Engineer: How does a small antibody domain hold a surface that mixes greasy strand residues, loop acids and an arginine? The target is a cupin domain-containing protein from a Chloroflexota bacterium, and the binder is a nanobody.
Target sequence: MTLRRITASAGGALSPSTSSLASEAIRLPAGQRALNRQTSGATALIVAEGEVAIGTLDDNATLTAGEGVLLEANSPYSLVAEMDSLALLFTVPADTAMDDPATH
Starting nanobody, the first parent sequence: QVQLVESGGGLVQAGGSLTLSCVASGRTSSIYVMGWFRQAPGKEREFVAAINTFFDITNYADSVKGRFTISRDDAKNTVYLQMNSLKPEETAVYYCAARVRGNRGYGPEDFDYWGQGTQVTVSS

Backbone model:
Amino acid sequence: MTLRRITASAGGALSPSTSSLASEAIRLPAGQRALNRQTSGATALIVAEGEVAIGTLDDNATLTAGEGVLLEANSPYSLVAEMDSLALLFTVPADTAMDDPATH
Amino acid sequence: QVQLVESGGGLVQAGGSLTLSCVASGRTSSIYVMGWFRQAPGKEREFVAAINTFFDITNYADSVKGRFTISRDDAKNTVYLQMNSLKPEETAVYYCAARVRGNRGYGPEDFDYWGQGTQVTVSS
Repeated sequence: MTLRRITASAGGALSPSTSSLASEAIRLPAGQRALNRQTSGATALIVAEGEVAIGTLDDNATLTAGEGVLLEANSPYSLVAEMDSLALLFTVPADTAMDDPATH
Repeated sequence: QVQLVESGGGLVQAGGSLTLSCVASGRTSSIYVMGWFRQAPGKEREFVAAINTFFDITNYADSVKGRFTISRDDAKNTVYLQMNSLKPEETAVYYCAARVRGNRGYGPEDFDYWGQGTQVTVSS
């Protein structure tokens, strides 16, 4: 199996091409905002370093290292870094996303 | 852990304009909504306007729609209230407020942090 690296320090994340999983790493300096982002599929967002506030249209949370949230496909969201932070995003393509409560 | 400081209050003639500012400091990333309330003598504190700081979505009390505009300067953690066509009954202390939680209303009990207020006086 060939390893595919996720690297934030080289600028924007290069999303590895697989049939089932995309990945992104976002480095946000203290006070920086990443506004009006949108998920392309079901997404897990995990804070690897620092502290990041995430807001959706209905809710918000402040996340520290080791914490994360799950986002539905096609969901607007925004990030605000309290301190120098690193967020990792893993996205399942929309055509494989789970959204039926009866199955999970 | 959030501090709010208002400025820009003063005396203005009816039909005039005034801009209020509110600077947030401390742990400002936690602020989901910033807004303005006002309290006239002998009345309860009432909602004026708010902005969602994550999407710049605005909400206004019916009494001020079309005359007041709330906006935000992201780089300065500052919210502005531009008040046009002011009426004497809008004489009040104006308070900046911040809410750290989503899915709440626009009553005073829904906001977590408050400034000390700035006086606006609208003369006839």

Analyst: The structures and the binding outcomes discussed here are all computational predictions, not measurements. Numbering runs straight along each chain, not by an antibody scheme. On the target, Ala53, Ile54, Val80 and Leu57 offer hydrophobic surface; Glu51, Glu82, Asp58 and Asp59 bring negative charge; Arg33 brings positive charge.

Engineer: Round one makes two replacements in CDR1, R27L and Y32D. What do the old residues do?

Analyst: The binder's Arg27 forms a salt bridge with the target's Glu51 and packs against Glu82. Tyr32 uses its side chain to hydrogen-bond the backbone of Thr56 and Leu57, and lies against Asp59 and Asn60. With both replaced, the binder is much less likely to bind, by the model, and the parent sequence stands. No trustworthy arrangement emerges, so there are no new contacts to read. A likely reason is charge: Leu27 cannot pair with Glu51, and Asp32 puts a negative group near target acids. The two effects can't be separated.

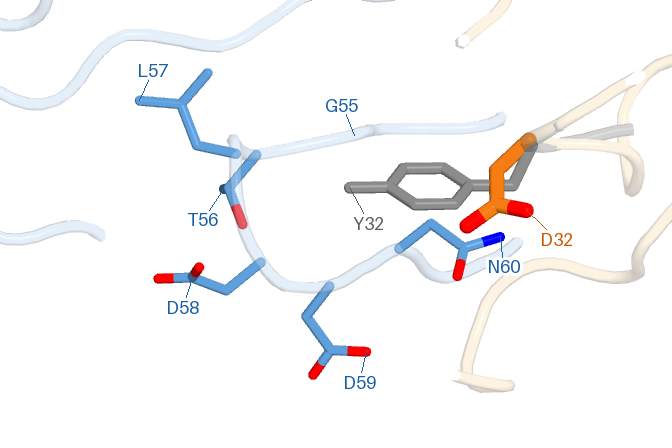
Y32D on the binder, laid onto the earlier design's pose, with the old side chain in gray, the new one in orange and target residues Gly55 to Asn60 in blue. Here and below, any dashes link polar atoms that lie close in one sampled model; the text goes by what most predictions agree on, which may be fewer bonds.

Engineer: Next come F54I in CDR2 and R101S in CDR3.

Analyst: Phe54 is buried against Ala53, Ile54, Gly55, Ser78 and Val80 of the target, and its backbone hydrogen-bonds Ser78. Arg101 only grazes Asn60. The pair is predicted to be severely damaging, so neither is kept. Again the model finds no dependable pose. Isoleucine is still greasy, but it is smaller and has no aromatic ring, which may leave the patch poorly covered.

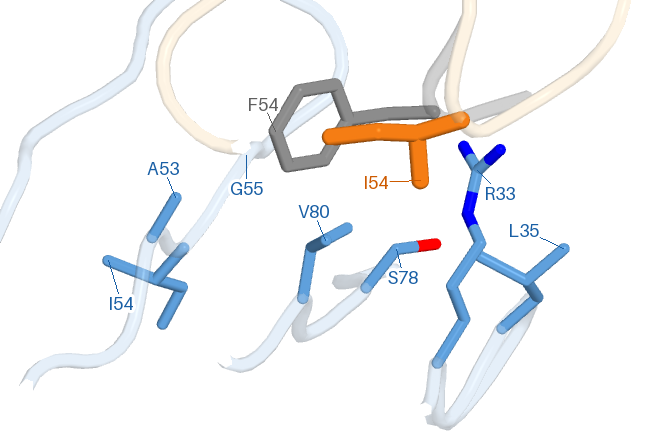
F54I, laid onto the earlier design's pose, beside target residues Arg33, Leu35, Ala53, Ile54, Gly55, Ser78 and Val80.

Engineer: What about T28Y, S29H and F54S together?

Analyst: Thr28 just brushes Glu82. Ser29 packs on Val80 and Glu82, and hydrogen-bonds Glu82 through both backbone and side chain. Phe54 is as before. Predicted affinity decreases sharply, and the parent sequence is unchanged. The modelled interface is too uncertain to interpret. Ser54 is small and polar, so losing hydrophobic cover is a plausible part of the trouble, though three changes share the blame.

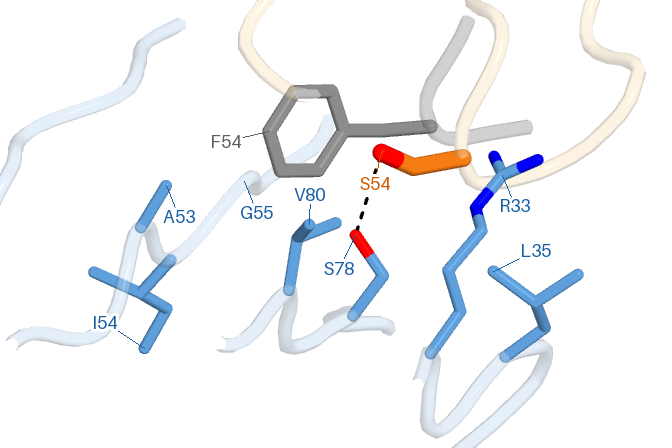
F54S beside target residues Arg33, Leu35, Ala53, Ile54, Gly55, Ser78 and Val80.

Engineer: Then G26D in CDR1 with N103M in CDR3?

Analyst: Gly26 lightly touches Glu82, while Asn103 shares a backbone-to-backbone hydrogen bond with Asp58. This round is predicted to destabilize the complex, clearly but not drastically, and it is set aside. Asp26 finds no lasting contact, and Met103 merely skims Asp58 without the hydrogen bond. Nearby, Arg27 loses its salt bridge with Glu51 and Ser29 its packing on Glu82. Asp26 may disturb this acidic corner by adding negative charge.

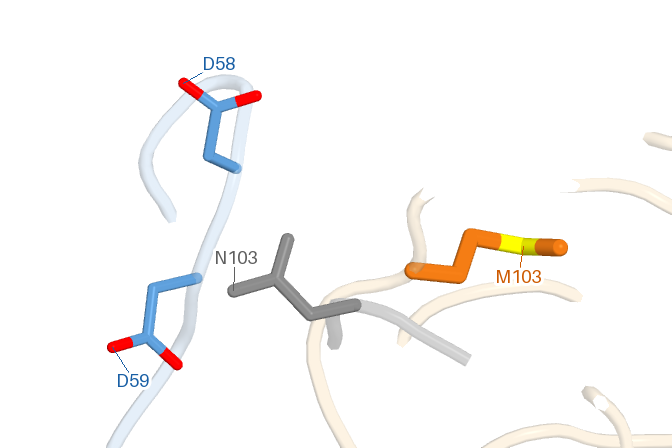
N103M beside target residues Asp58 and Asp59.

Engineer: S29A and V100I are the next replacements. Serine has a hydrogen bond to lose.

Analyst: It does: Ser29's side chain and backbone both bond Glu82. Val100, in CDR3, bonds Asn60 through its backbone. By the model, the new version is more likely to bind, so both replacements enter the parent sequence. Ala29 gives up the side-chain hydrogen bond but keeps the backbone one and the packing on Val80 and Glu82; Ile100 keeps its bond to Asn60. Perhaps a small nonpolar side chain suits the spot beside Val80, but the pair earns the gain jointly.

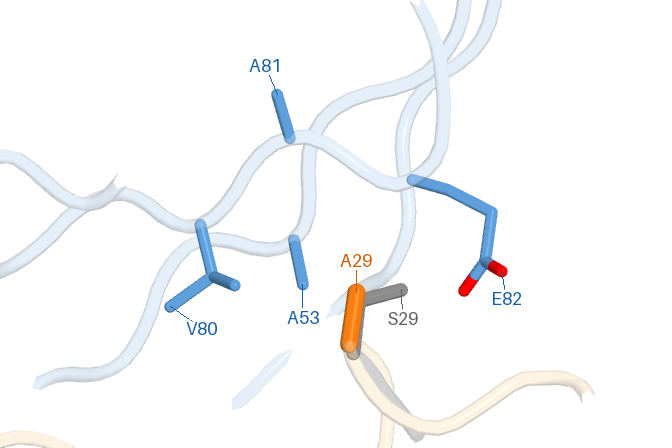
S29A beside target residues Ala53, Val80, Ala81 and Glu82.

Engineer: On that new parent, T28E and D56I?

Analyst: Thr28 still only brushes Glu82, and Asp56 in CDR2 brushes Leu35. The combination is predicted to be strongly damaging and goes no further. Glu28 has no stable contact, while Ile56 touches Arg33 and Leu35 lightly. Repulsion between Glu28 and the target's nearby Glu82 is a reasonable suspicion, but the effect of Ile56 isn't isolated.

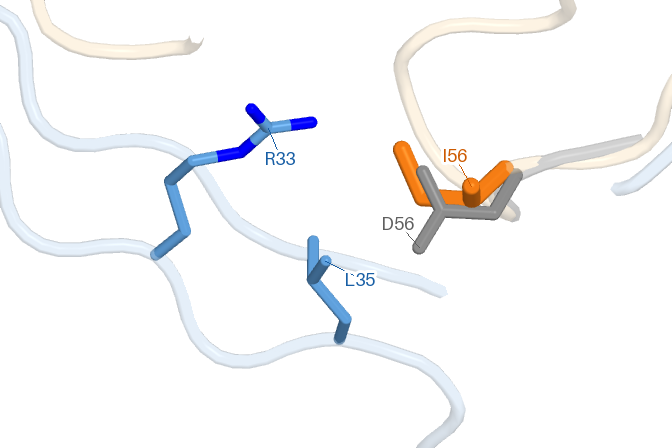
D56I beside target residues Arg33 and Leu35.

Engineer: Now a triple: Y32T, F54M and F55K.

Analyst: Tyr32 still bonds the backbone of Thr56 and Leu57, now packing on Asn60. Phe54 keeps its greasy patch and its bond to Ser78. Its neighbor Phe55 covers Gly55, Thr56, Leu57, Pro76 and Tyr77. Replacing all three makes binding far less likely, by the model, and the parent sequence stays put. No reliable pose remains. All three aromatic rings are gone, which probably strips away much of the packing, but no single loss can be ranked.

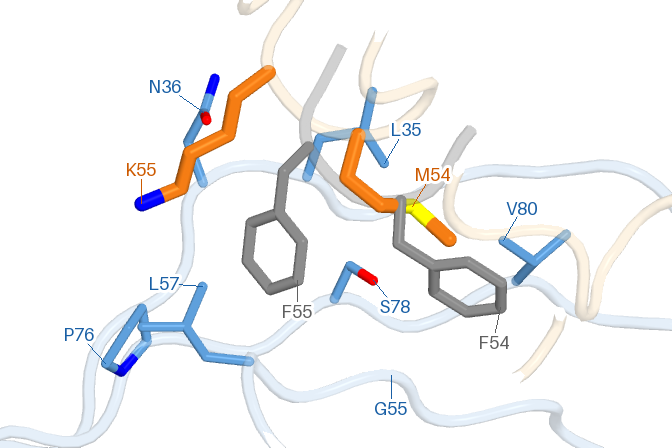
F54M and F55K beside target residues Leu35, Asn36, Gly55, Leu57, Pro76, Ser78 and Val80.

Engineer: In CDR3, G102A and N103G are tried together.

Analyst: Gly102 bonds Asn60 through its backbone, and Asn103 has the backbone-to-backbone bond with Asp58. Predicted affinity increases, and both replacements are carried forward. Ala102 keeps the bond to Asn60 and now packs on Asp59. Gly103 only grazes Asp58, so a hydrogen bond is lost. The added methyl group at 102 may help by filling space beside Asp59, although the round doesn't separate the two changes.

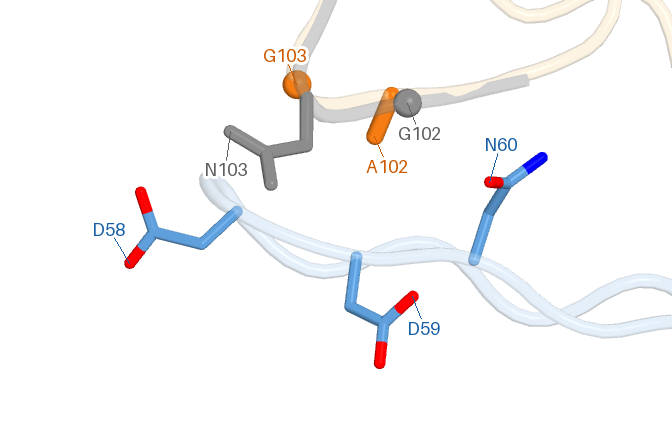
G102A and N103G beside target residues Asp58, Asp59 and Asn60.

Engineer: Does R27T with R101G change the picture at the acidic side?

Analyst: Arg27 holds Glu51 and packs on Glu82; Arg101 just grazes Asn60. The double replacement is predicted to destabilize the complex, and it is dropped. Thr27 touches only Glu82, and lightly, while Gly101 still grazes Asn60. Elsewhere, Asp56 gains a salt bridge with Arg33 and Ala102 packs on Asp58, yet the prediction still falls. The lost charge pairing with Glu51 is the likeliest reason.

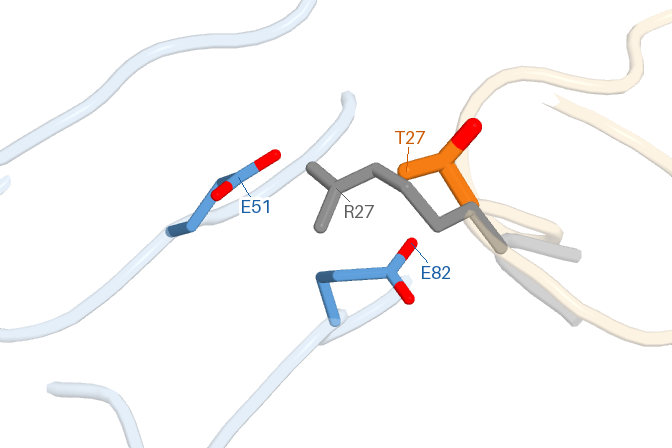
R27T beside target residues Glu51 and Glu82.

Engineer: Next, S30R in CDR1 with T53L and D56G in CDR2.

Analyst: These are edge positions. Ser30 brushes Ala53, Asn60, Thr62 and Glu82; Thr53 brushes Leu35; Asp56 has no steady contact in this parent. The trio is predicted to be advantageous and becomes part of the parent sequence. Arg30 still skims Ala53, Asn60 and Thr62, Leu53 reaches Arg33 as well as Leu35, and Gly56 touches nothing consistently. These small shifts don't explain the gain, and it can't be assigned to any one of the three.

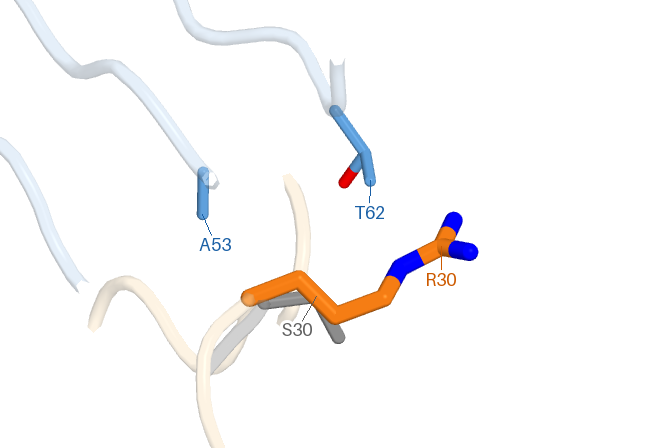
S30R beside target residues Ala53 and Thr62.

Engineer: A29N and F55Y, then. Tyrosine at least keeps the ring.

Analyst: Ala29 packs on Val80 and Glu82 with its backbone bond to Glu82, and Phe55 covers the stretch from Gly55 to Leu57 plus Pro76 and Tyr77. This version is much less likely to bind, by the model, and isn't adopted. The pose can't be trusted. Both new side chains are more polar than the old ones, which may suit these packed positions poorly; which one matters more is unknown.

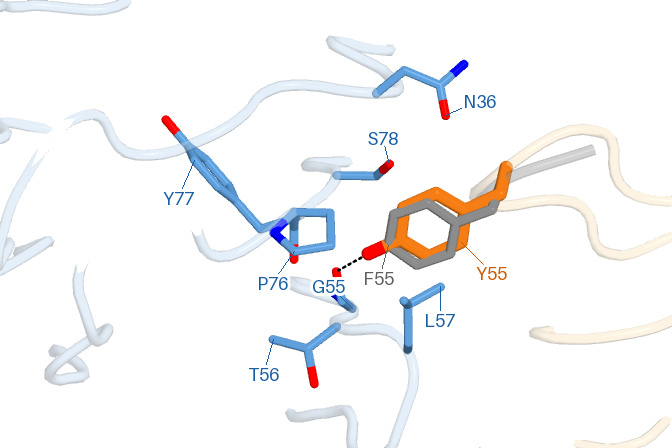
F55Y beside target residues Asn36, Gly55, Thr56, Leu57, Pro76, Tyr77 and Ser78.

Engineer: And F54V with A102G?

Analyst: Phe54 has its usual hydrophobic patch and backbone bond to Ser78; Ala102 packs on Asp59 and bonds Asn60. The pair is predicted to destabilize the complex severely, leaving the parent as it was. No firm contacts can be assigned. Both replacements are smaller, so lost packing is the simplest inference.

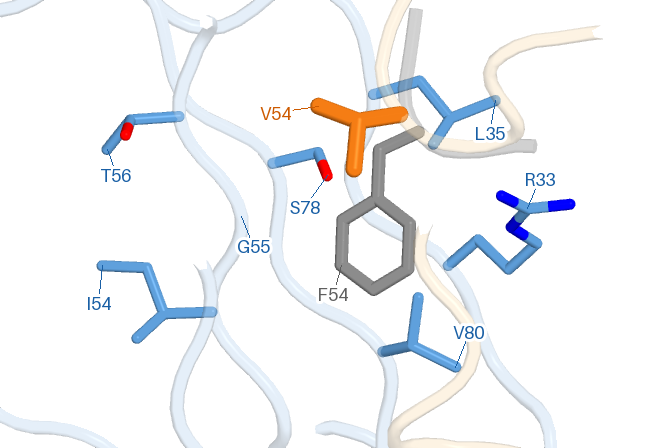
F54V beside target residues Arg33, Leu35, Ile54, Gly55, Thr56, Ser78 and Val80.

Engineer: F54H keeps an aromatic ring. It comes with R101Y.

Analyst: The starting contacts are the same: Phe54 in its patch, Arg101 grazing Asn60. Predicted affinity decreases, though less severely than with valine's pairing, and the parent sequence holds. His54 keeps the backbone bond to Ser78 and adds a side-chain one, but it no longer packs on Ala53 or Val80. Tyr101 still only grazes Asn60. The more polar ring probably trades away useful hydrophobic contact.

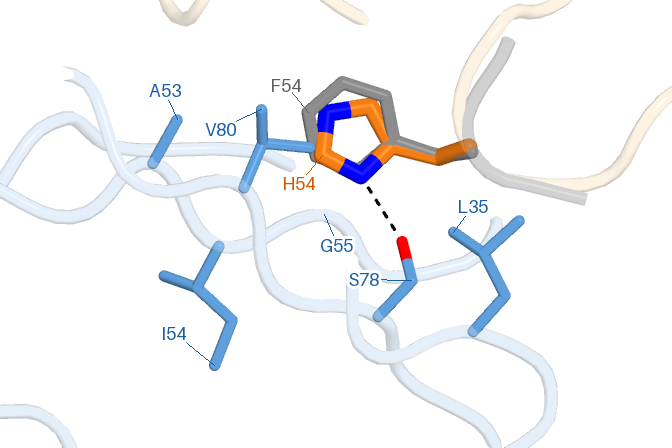
F54H beside target residues Leu35, Ala53, Ile54, Gly55, Ser78 and Val80.

Engineer: What if both neighbors change, F54Y and F55K?

Analyst: That touches the two phenylalanines and their whole joint surface, from Ala53 to Leu57 and from Pro76 to Val80. The change is predicted to be highly damaging, and it is rejected. The model offers no pose worth reading. Tyr54 adds a polar hydroxyl and Lys55 a charge, both plausibly costly on greasy ground.

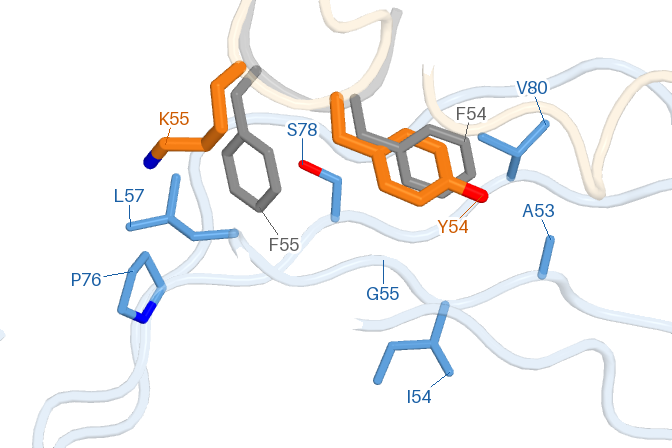
F54Y and F55K beside target residues Ala53, Ile54, Gly55, Leu57, Pro76, Ser78 and Val80.

Engineer: T28Y, F54T and F55A?

Analyst: Thr28 brushes Glu82, and the two phenylalanines have the contacts already described. Binding becomes far less likely, by the model, so the parent sequence remains. No dependable interface survives. Thr54 and Ala55 are much smaller than phenylalanine, so the loss of bulk probably matters, with Tyr28's share unresolved.

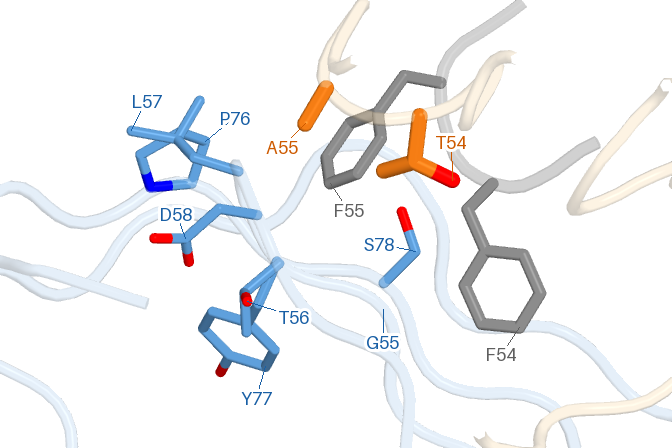
F54T and F55A beside target residues Gly55, Thr56, Leu57, Asp58, Pro76, Tyr77 and Ser78.

Engineer: I57N, R101I and A102E?

Analyst: The binder's Ile57 brushes the target's Leu57, Arg101 grazes Asn60, and Ala102 packs on Asp59 with a backbone bond to Asn60. Predicted affinity drops heavily, and none of the three is kept. Asn57 loses its touch, and Ile101 still grazes Asn60. Glu102 packs on Asp58 and Asp59 but loses the Asn60 bond, while Tyr32 loses its bond to Leu57's backbone. Glu102 sits against two acids, so charge repulsion is the likely problem.

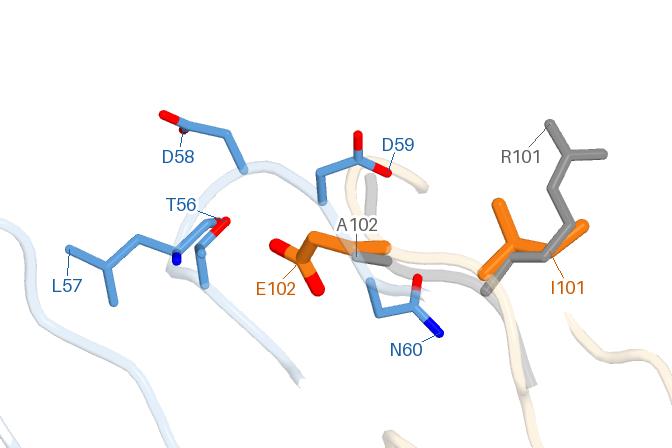
A102E and R101I beside target residues Thr56, Leu57, Asp58, Asp59 and Asn60.

Engineer: Which sequence stands at the end?

Analyst: The parent from the S30R, T53L and D56G round, which also carries S29A, V100I, G102A and N103G. It is predicted to bind far better than the start, with a confidently modelled interface.
Final sequence: QVQLVESGGGLVQAGGSLTLSCVASGRTARIYVMGWFRQAPGKEREFVAAINLFFGITNYADSVKGRFTISRDDAKNTVYLQMNSLKPEETAVYYCAARIRAGRGYGPEDFDYWGQGTQVTVSS

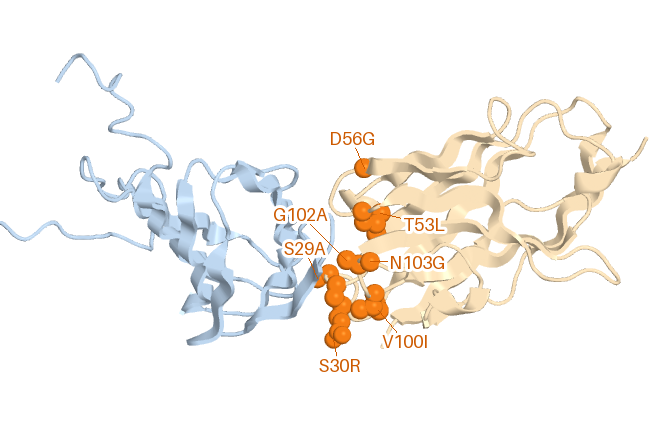
The whole final complex, with the target in pale blue, the binder in pale orange and the side chains that differ from the start as orange spheres.

Engineer: So what does this target want from a binder?

Analyst: The predictions favor large, purely hydrophobic aromatics at 54 and 55. Every replacement there falls, including tyrosine at each, though always alongside other changes. They favor Tyr32 for its bonds to the loop backbone, and Arg27 to pair with Glu51, with the same caveat. At 29, small alanine does well, while histidine and asparagine appear in failing combinations. At 102, alanine fits where glycine and glutamate appear in weaker versions, and Ile100 keeps a backbone bond to Asn60. Asp74 forms a salt bridge with Arg33 but is never varied, so its importance is untested.

Engineer: And what should be avoided?

Analyst: Added negative charge near Glu82, Asp58 or Asp59: G26D, T28E, Y32D and A102E all sit in rounds predicted to be worse. Polar or shrunken side chains on the greasy patch are also disfavored. Hydrogen bonds alone are a poor guide, since S29A and N103G each give one up in rounds predicted to improve binding, while F54H gains one in a round predicted to weaken it.